Q: The target is the CRISPR-associated endoribonuclease Cas2 from Thermotogae.

Its sequence: MYLIMIYDVNKKRVGKVLKVARKYLKWVQNSVLEGKITKSNFETLRNQILSIIDEDEDTIYWYILEPEFVPYRKIYGNKKINVTNII

The starting nanobody: QLQLVESGGGLVQPGGSLRLSCAASGFTISSYHMAWVRQPHGKGLEYIATITRVDDIKYYSDSVKGRFTISRDNAKNTLYLQMNSLKPEDTAMYYCARLDFSPGGLSEYKGQGTQVTVSS

Predicted starting complex, target first:
Amino acid sequence: MYLIMIYDVNKKRVGKVLKVARKYLKWVQNSVLEGKITKSNFETLRNQILSIIDEDEDTIYWYILEPEFVPYRKIYGNKKINVTNII
Amino acid sequence: QLQLVESGGGLVQPGGSLRLSCAASGFTISSYHMAWVRQPHGKGLEYIATITRVDDIKYYSDSVKGRFTISRDNAKNTLYLQMNSLKPEDTAMYYCARLDFSPGGLSEYKGQGTQVTVSS
């Protein structure tokens, strides 16, 4: 799978989030990391990020590209908008 | 100015081939996810091929997998779609798209398109 991670994380926690995420993904622009990842490694990454963030202050946006070429978004933390796949 | 210009469409017989080109200006194509999207007349849009900005990973819809190949030439800032074994159901307007992923969702910048017609 190909994963795009966008973060909006408090400055006091963002360094730890970045250190963890860079083990699996390439930092491509401010607040964005992405790359190819296994499902198992994605679950590990997600669990590590969740242990660092404050769900009341921090938000992580995940875009996942599947083999069927239909991107979908998953949101953790402070939630307001869900975006479905584009067909 | 951000601009995408598709070309290479036309009339072709079933089983034939075409190569579509998309010239980009105002941005560097290697810095973005790029896609080909098609729209048959009176139908919705279909994403048919994507190339990722990290490692140029390529994805295809089942309708074109094994027949179409997406590629890009970063020196020419140009995206390509090689279309082989064309079928009447491939008849559509073909758009080159830049995909922007943000907290608010997926945004697309598309060109004007190029018409592909597969007919005997």

A: All structures and binding effects described here are computed predictions, not measurements.

Q: Numbering each chain sequentially, the first round makes Ala35Lys/Gly105Met/Leu106Phe in the binder. What happens?

A: Originally, Ala35 has no stable target contact, Gly105 hydrogen-bonds through its backbone to target Tyr63, and Leu106 grazes target Tyr63 and Pro71. Predicted affinity is lower, so the starting design remains the current lead. None of the new residues holds a contact, and the binder shifts, losing its Ser102 bond to target Tyr63. Replacing glycine may distort the loop, though the mutations are not separated.

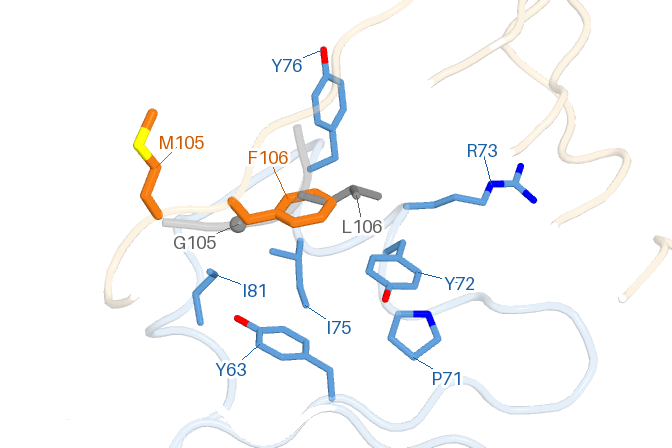
Leu106Phe/Gly105Met near target Tyr63 and Pro71, with old side chains gray, new ones orange and target residues blue. Only one of the repeated predictions is pictured each time, with dashes for its possible hydrogen bonds; a bond that most other predictions lack is treated as absent in the text.

Q: What about Thr52Met/Ile57Val/Ser102Thr?

A: Thr52 and Ile57 rest against target Tyr2, Ile57 also meets target Lys36, and Ser102 has that backbone bond. The combination outperforms in silico and becomes the current lead. These contacts persist, Met52 also reaches target Leu65, and binder Val54 picks up target Gly35. The longer, nonpolar methionine plausibly fills hydrophobic space, but no single mutation can take the credit.

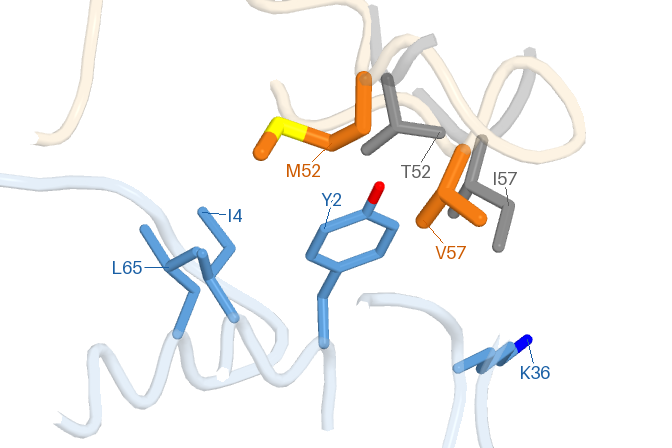
Ile57Val/Thr52Met beside target Tyr2, Lys36 and Leu65.

Q: How does Arg53Phe fare?

A: Arg53 lies against target Val28, hydrogen-bonds to Gln29 and forms a salt bridge with Glu34. The mutation is predicted to be harmful. Phenylalanine keeps only the Val28 contact, suggesting that hydrophobic packing cannot replace arginine's charge and hydrogen bonding.

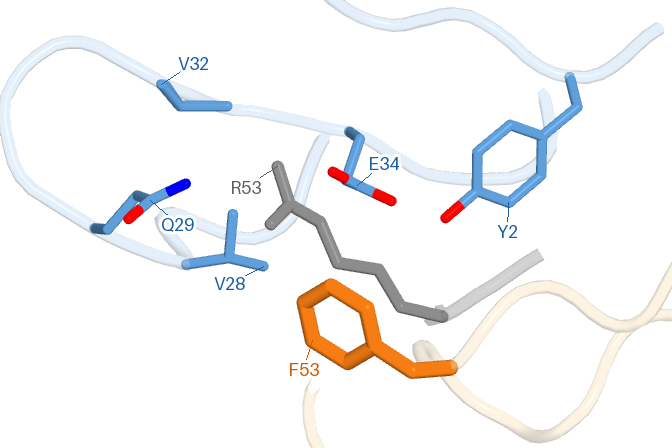
Arg53Phe with target Val28, Gln29 and Glu34.

Q: And Phe101Val?

A: Phe101 sits against target Ile4, Tyr63 and Leu65. This round brings a predicted loss. Valine touches target Ile4, Ile6 and Val32 and makes a backbone bond to Gln29, but leaves Tyr63 and Leu65. The broad ring probably covers this hydrophobic surface better.

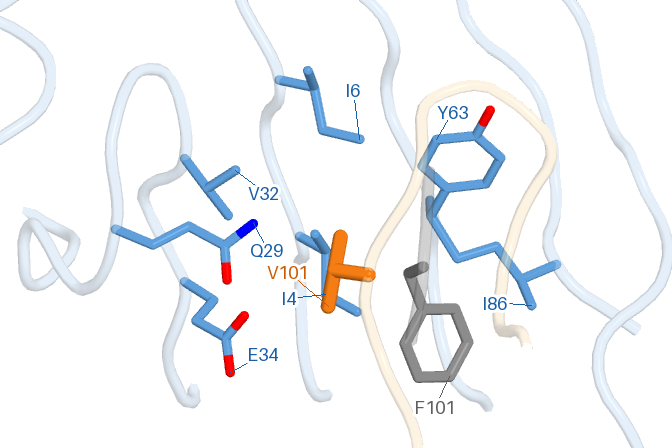
Phe101Val among target Ile4, Ile6, Val32 and Tyr63.

Q: What does His33Tyr/Arg53Ile/Tyr59Glu do?

A: His33 touches target Tyr2 and hydrogen-bonds to Glu34, the salt-bridge partner of binder Arg53. Tyr59 spans target Tyr2, Glu66, Pro67 and Phe69. Predicted affinity is far lower. No reliable binding arrangement emerges, so new contacts cannot be read. Removing the salt bridge and placing an acid near target Glu66 could both contribute.

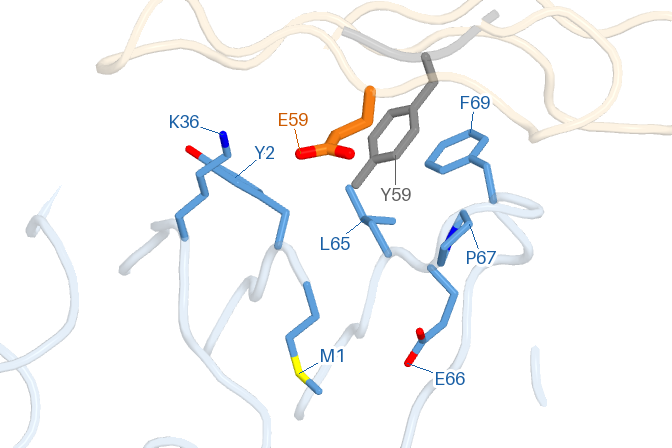
Tyr59Glu near target Tyr2, Glu66, Pro67 and Phe69.

Q: Next is His33Ile/Leu106Thr. How does it compare?

A: His33 has its bond to target Glu34, while Leu106 in the current lead contacts target Ile86 and Ile87. The pair is predicted to be harmless, with about the same affinity, and is not kept. Ile33 only brushes target Ile4 and Glu34, and Thr106 meets target Tyr63. Both old side chains appear replaceable, unless opposing effects cancel.

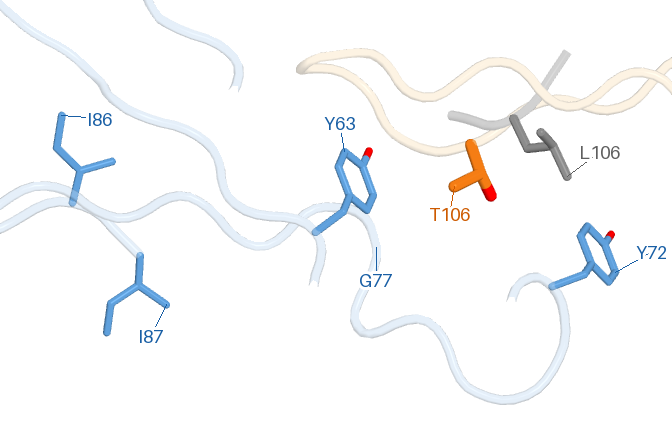
Leu106Thr with target Tyr63, Ile86 and Ile87.

Q: What comes of Pro103Lys?

A: Pro103 nestles against target Ile6 and Tyr61. The predicted loss is large, and the binder's placement becomes uncertain. Proline likely supplies both loop rigidity and a compact nonpolar surface, which flexible, charged lysine would not.

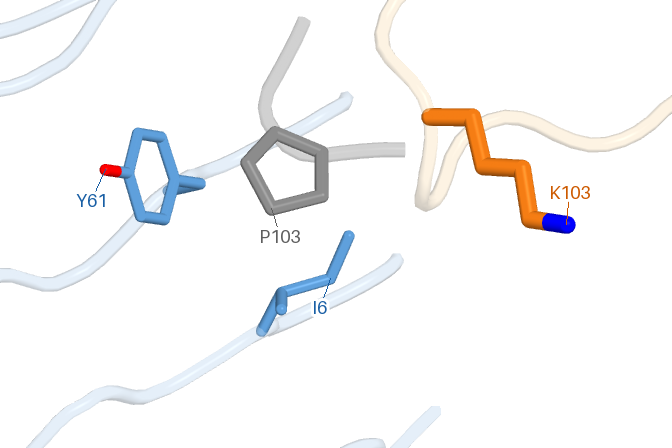
Pro103Lys overlaid on the earlier pose, beside target Ile6 and Tyr61.

Q: How about Phe101Asn?

A: The ring of Phe101 covers target Ile4, Tyr63 and Leu65. Asparagine is predicted to be very harmful, leaving no dependable model of the complex. Since valine costs less here, hydrophobic character seems to be the main requirement, with size helping further.

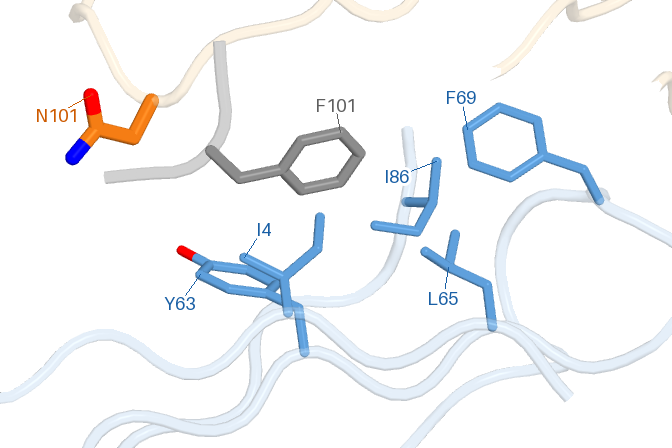
Phe101Asn overlaid on the earlier pose, near target Ile4, Tyr63 and Leu65.

Q: And Tyr59Arg/Leu106Asp?

A: Tyr59 lies across target Tyr2, Glu66, Pro67 and Phe69, and Leu106 against target Ile86 and Ile87. The variant underperforms badly in silico and cannot be placed with confidence. Both mutations bring charge to largely nonpolar surfaces, a plausible cause, though their shares are unknown.

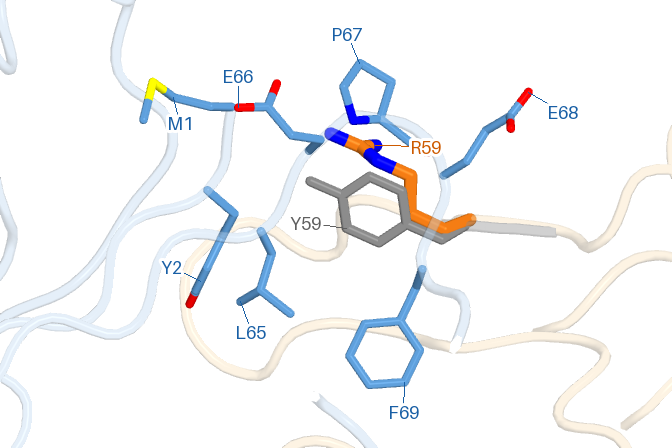
Tyr59Arg superimposed on the earlier pose, with target Tyr2, Pro67 and Phe69.

Q: What is the effect of Val54Tyr/Tyr59Ser/Glu108Met?

A: Val54 contacts target Tyr2, Lys26, Glu34 and Gly35, with a backbone bond to Tyr2. Tyr59 covers the patch just described, and Glu108 has no lasting contact. Predicted affinity is lower. Tyr54 loses the backbone bond and the Glu34 contact, Ser59 merely skims target Glu66 and Phe69, and Met108 remains unengaged. Crowding at 54 or lost packing at 59 could explain it.

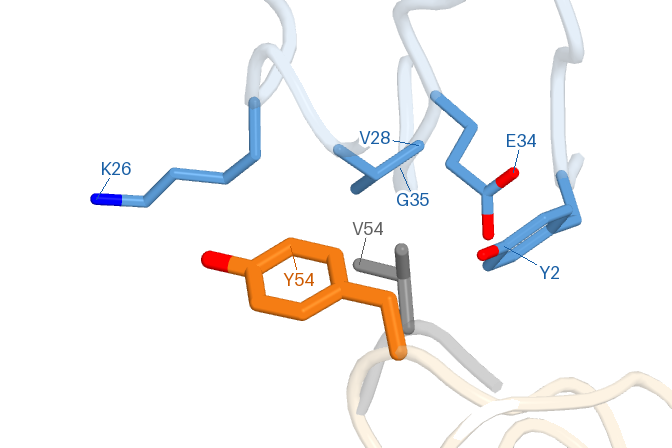
Val54Tyr beside target Tyr2, Lys26 and Gly35.

Q: What happens with His33Thr?

A: His33 leans on target Tyr2 and bonds to Glu34. The mutation is predicted to be helpful and joins the current lead. Threonine hardly reaches Glu34, and binder Tyr59 loses contact with target Glu66, so the contacts do not explain the gain. A smaller residue may simply fit more easily.

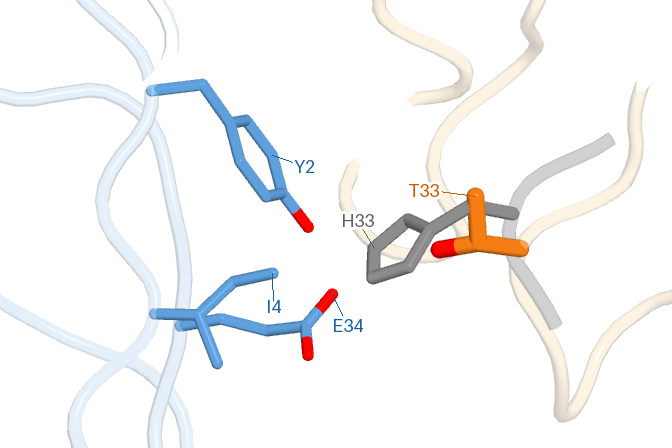
His33Thr with target Tyr2, Ile4 and Glu34.

Q: How does Thr33Tyr/Met52Thr turn out?

A: Thr33 grazes target Glu34, and Met52 touches target Tyr2 and Leu65. The result is a large predicted loss. Tyr33 hydrogen-bonds to target Tyr2 and Glu34 and contacts Ile4, while Thr52 gives up target Leu65. Added contacts need not mean a better fit: the ring may crowd the site, and losing methionine may also cost.

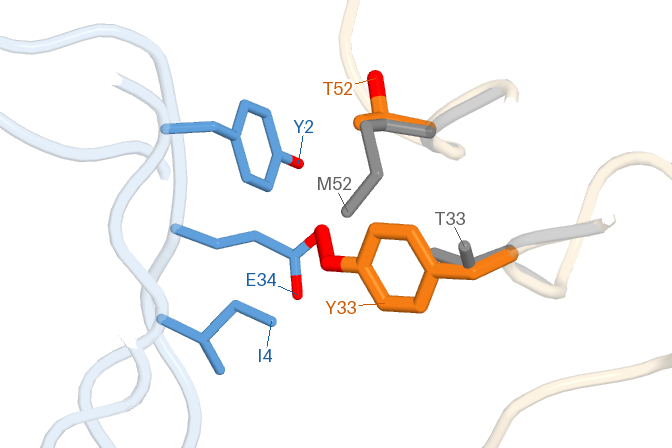
Thr33Tyr/Met52Thr near target Tyr2, Ile4 and Glu34, with the old binder overlaid on the new pose.

Q: And Thr33Phe/Met52Thr/Gly104Arg?

A: Thr33 and Met52 start as before, and Gly104 lightly touches target Tyr63 and Arg73. This design underperforms in silico. Phe33 meets target Tyr2, Ile4, Glu34 and Leu65, Thr52 keeps only target Tyr2, and Arg104 finds no steady partner. Bulk at 33 is again suspect, but again cannot be separated from the loss of methionine.

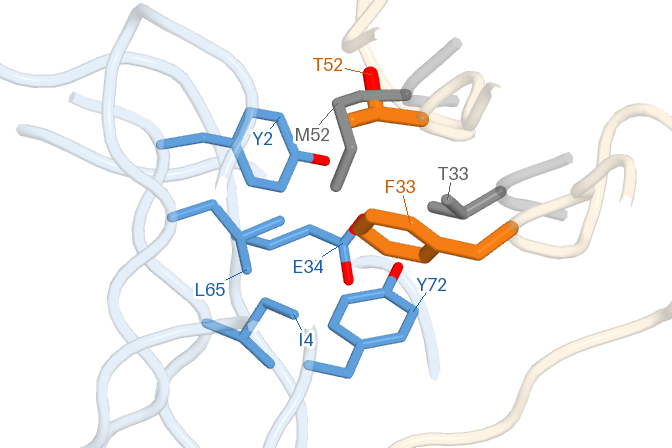
Thr33Phe/Met52Thr among target Tyr2, Ile4, Glu34 and Leu65.

Q: What about Arg53Glu/Asp55Tyr?

A: Arg53 engages target Val28, Gln29 and Glu34, whereas Asp55 has no consistent contact. Predicted affinity is much lower, and the complex has no trustworthy geometry. Charge reversal beside target Glu34 likely turns attraction into repulsion, although Tyr55 may contribute.

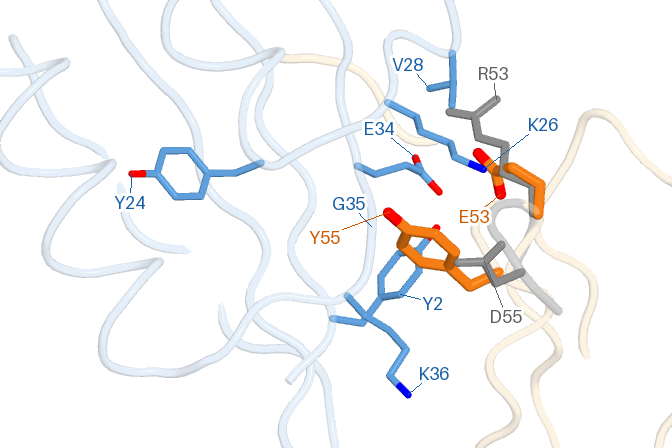
Arg53Glu/Asp55Tyr overlaid on the earlier pose, near target Lys26, Val28 and Glu34.

Q: How does Gly105Gln do?

A: Gly105 makes a backbone hydrogen bond to target Tyr63. The mutation is predicted to be strongly harmful, with no convincing bound arrangement. Together with the earlier methionine variant, this suggests that the loop needs glycine's small size or backbone freedom.

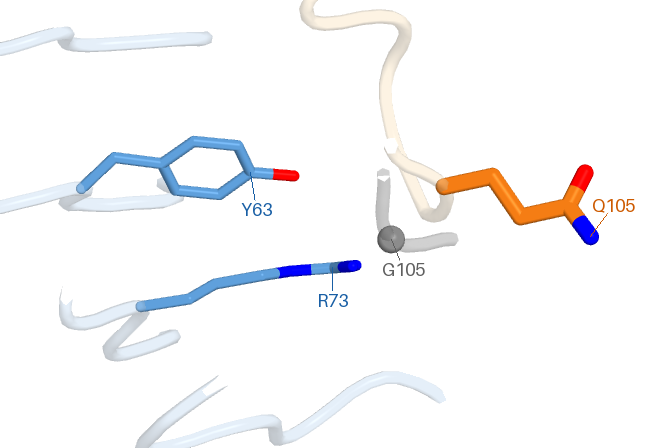
Gly105Gln with target Tyr63 and Arg73.

Q: What follows from Thr33Asn/Glu108Ser?

A: Thr33 scarcely meets target Glu34, and Glu108 holds no target contact. There is a predicted gain, and this becomes the current lead. Asn33 hydrogen-bonds to target Glu34, binder Leu99 gains contact with target Phe69, and Ser108 stays unengaged. Asparagine may restore histidine's bond with less bulk, but Glu108Ser could also matter.

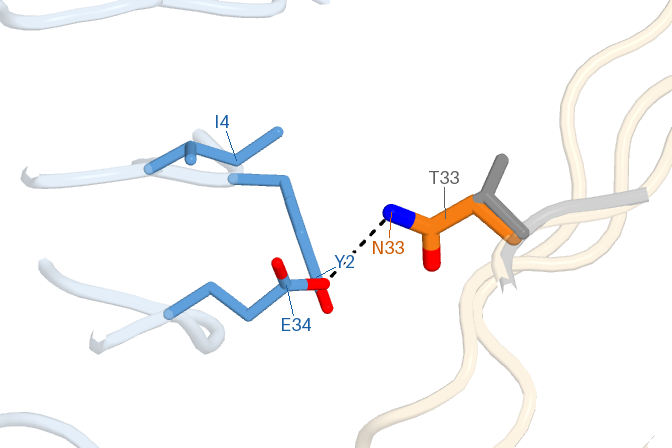
Thr33Asn beside target Tyr2, Ile4 and Glu34.

Q: And Val54Asp?

A: Val54 fits among target Tyr2, Lys26, Glu34 and Gly35. Predicted affinity is far lower, so valine stays. Aspartate retains the backbone bond to target Tyr2 and forms a salt bridge with Lys26, but the binder moves, and its Leu99 and Phe101 lose target Phe69. Burying an acid near target Glu34 may cost more than the bridge returns.

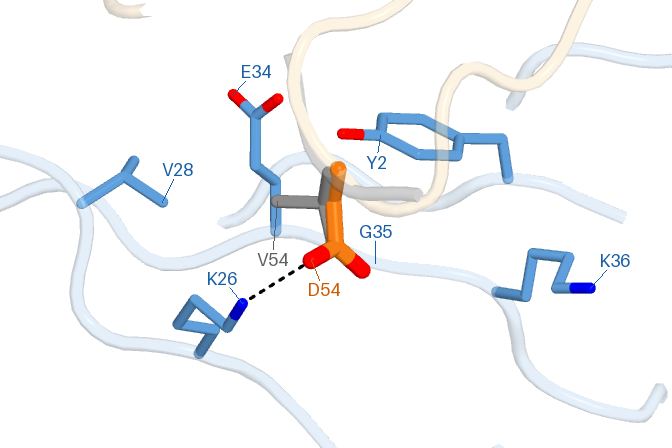
Val54Asp among target Tyr2, Lys26, Glu34 and Gly35.

Q: Which design is best overall?

A: It carries His33Asn/Thr52Met/Ile57Val/Ser102Thr/Glu108Ser. Its predicted affinity is far higher than the starting design's, and its interface is modelled with confidence.

Its sequence: QLQLVESGGGLVQPGGSLRLSCAASGFTISSYNMAWVRQPHGKGLEYIATIMRVDDVKYYSDSVKGRFTISRDNAKNTLYLQMNSLKPEDTAMYYCARLDFTPGGLSSYKGQGTQVTVSS

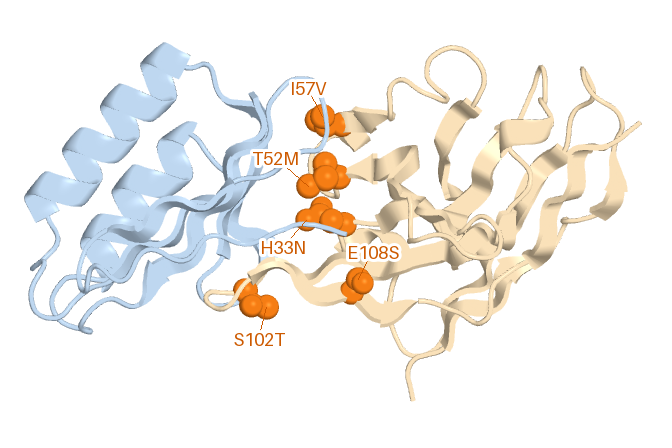
The final complex, with the target pale blue, the binder pale orange and side chains that differ from the start as orange spheres.

Q: What does this target want from a binder?

A: The predictions favor nonpolar coverage of the target's strands: a large hydrophobic ring at binder 101 over target Ile4 and Tyr63, and proline at 103 against target Ile6 and Tyr61. Glycine at 105 suits this loop, whose backbone bonds to target Tyr63 and Arg73. Around target Tyr2, they favor binder Met52, Val54, Val57 and Tyr59, the last extending to target Phe69, though only position 54 among these is varied alone.

Target Glu34 appears to want polar partners: arginine at binder 53 for the salt bridge, and a compact residue such as asparagine at 33. The predictions argue against acids at 53 or 54, a polar residue at 101, and replacing Pro103 or Gly105. Less certainly, because the evidence comes from combined mutations, they also disfavor tyrosine or phenylalanine at 33 and giving up the ring at 59.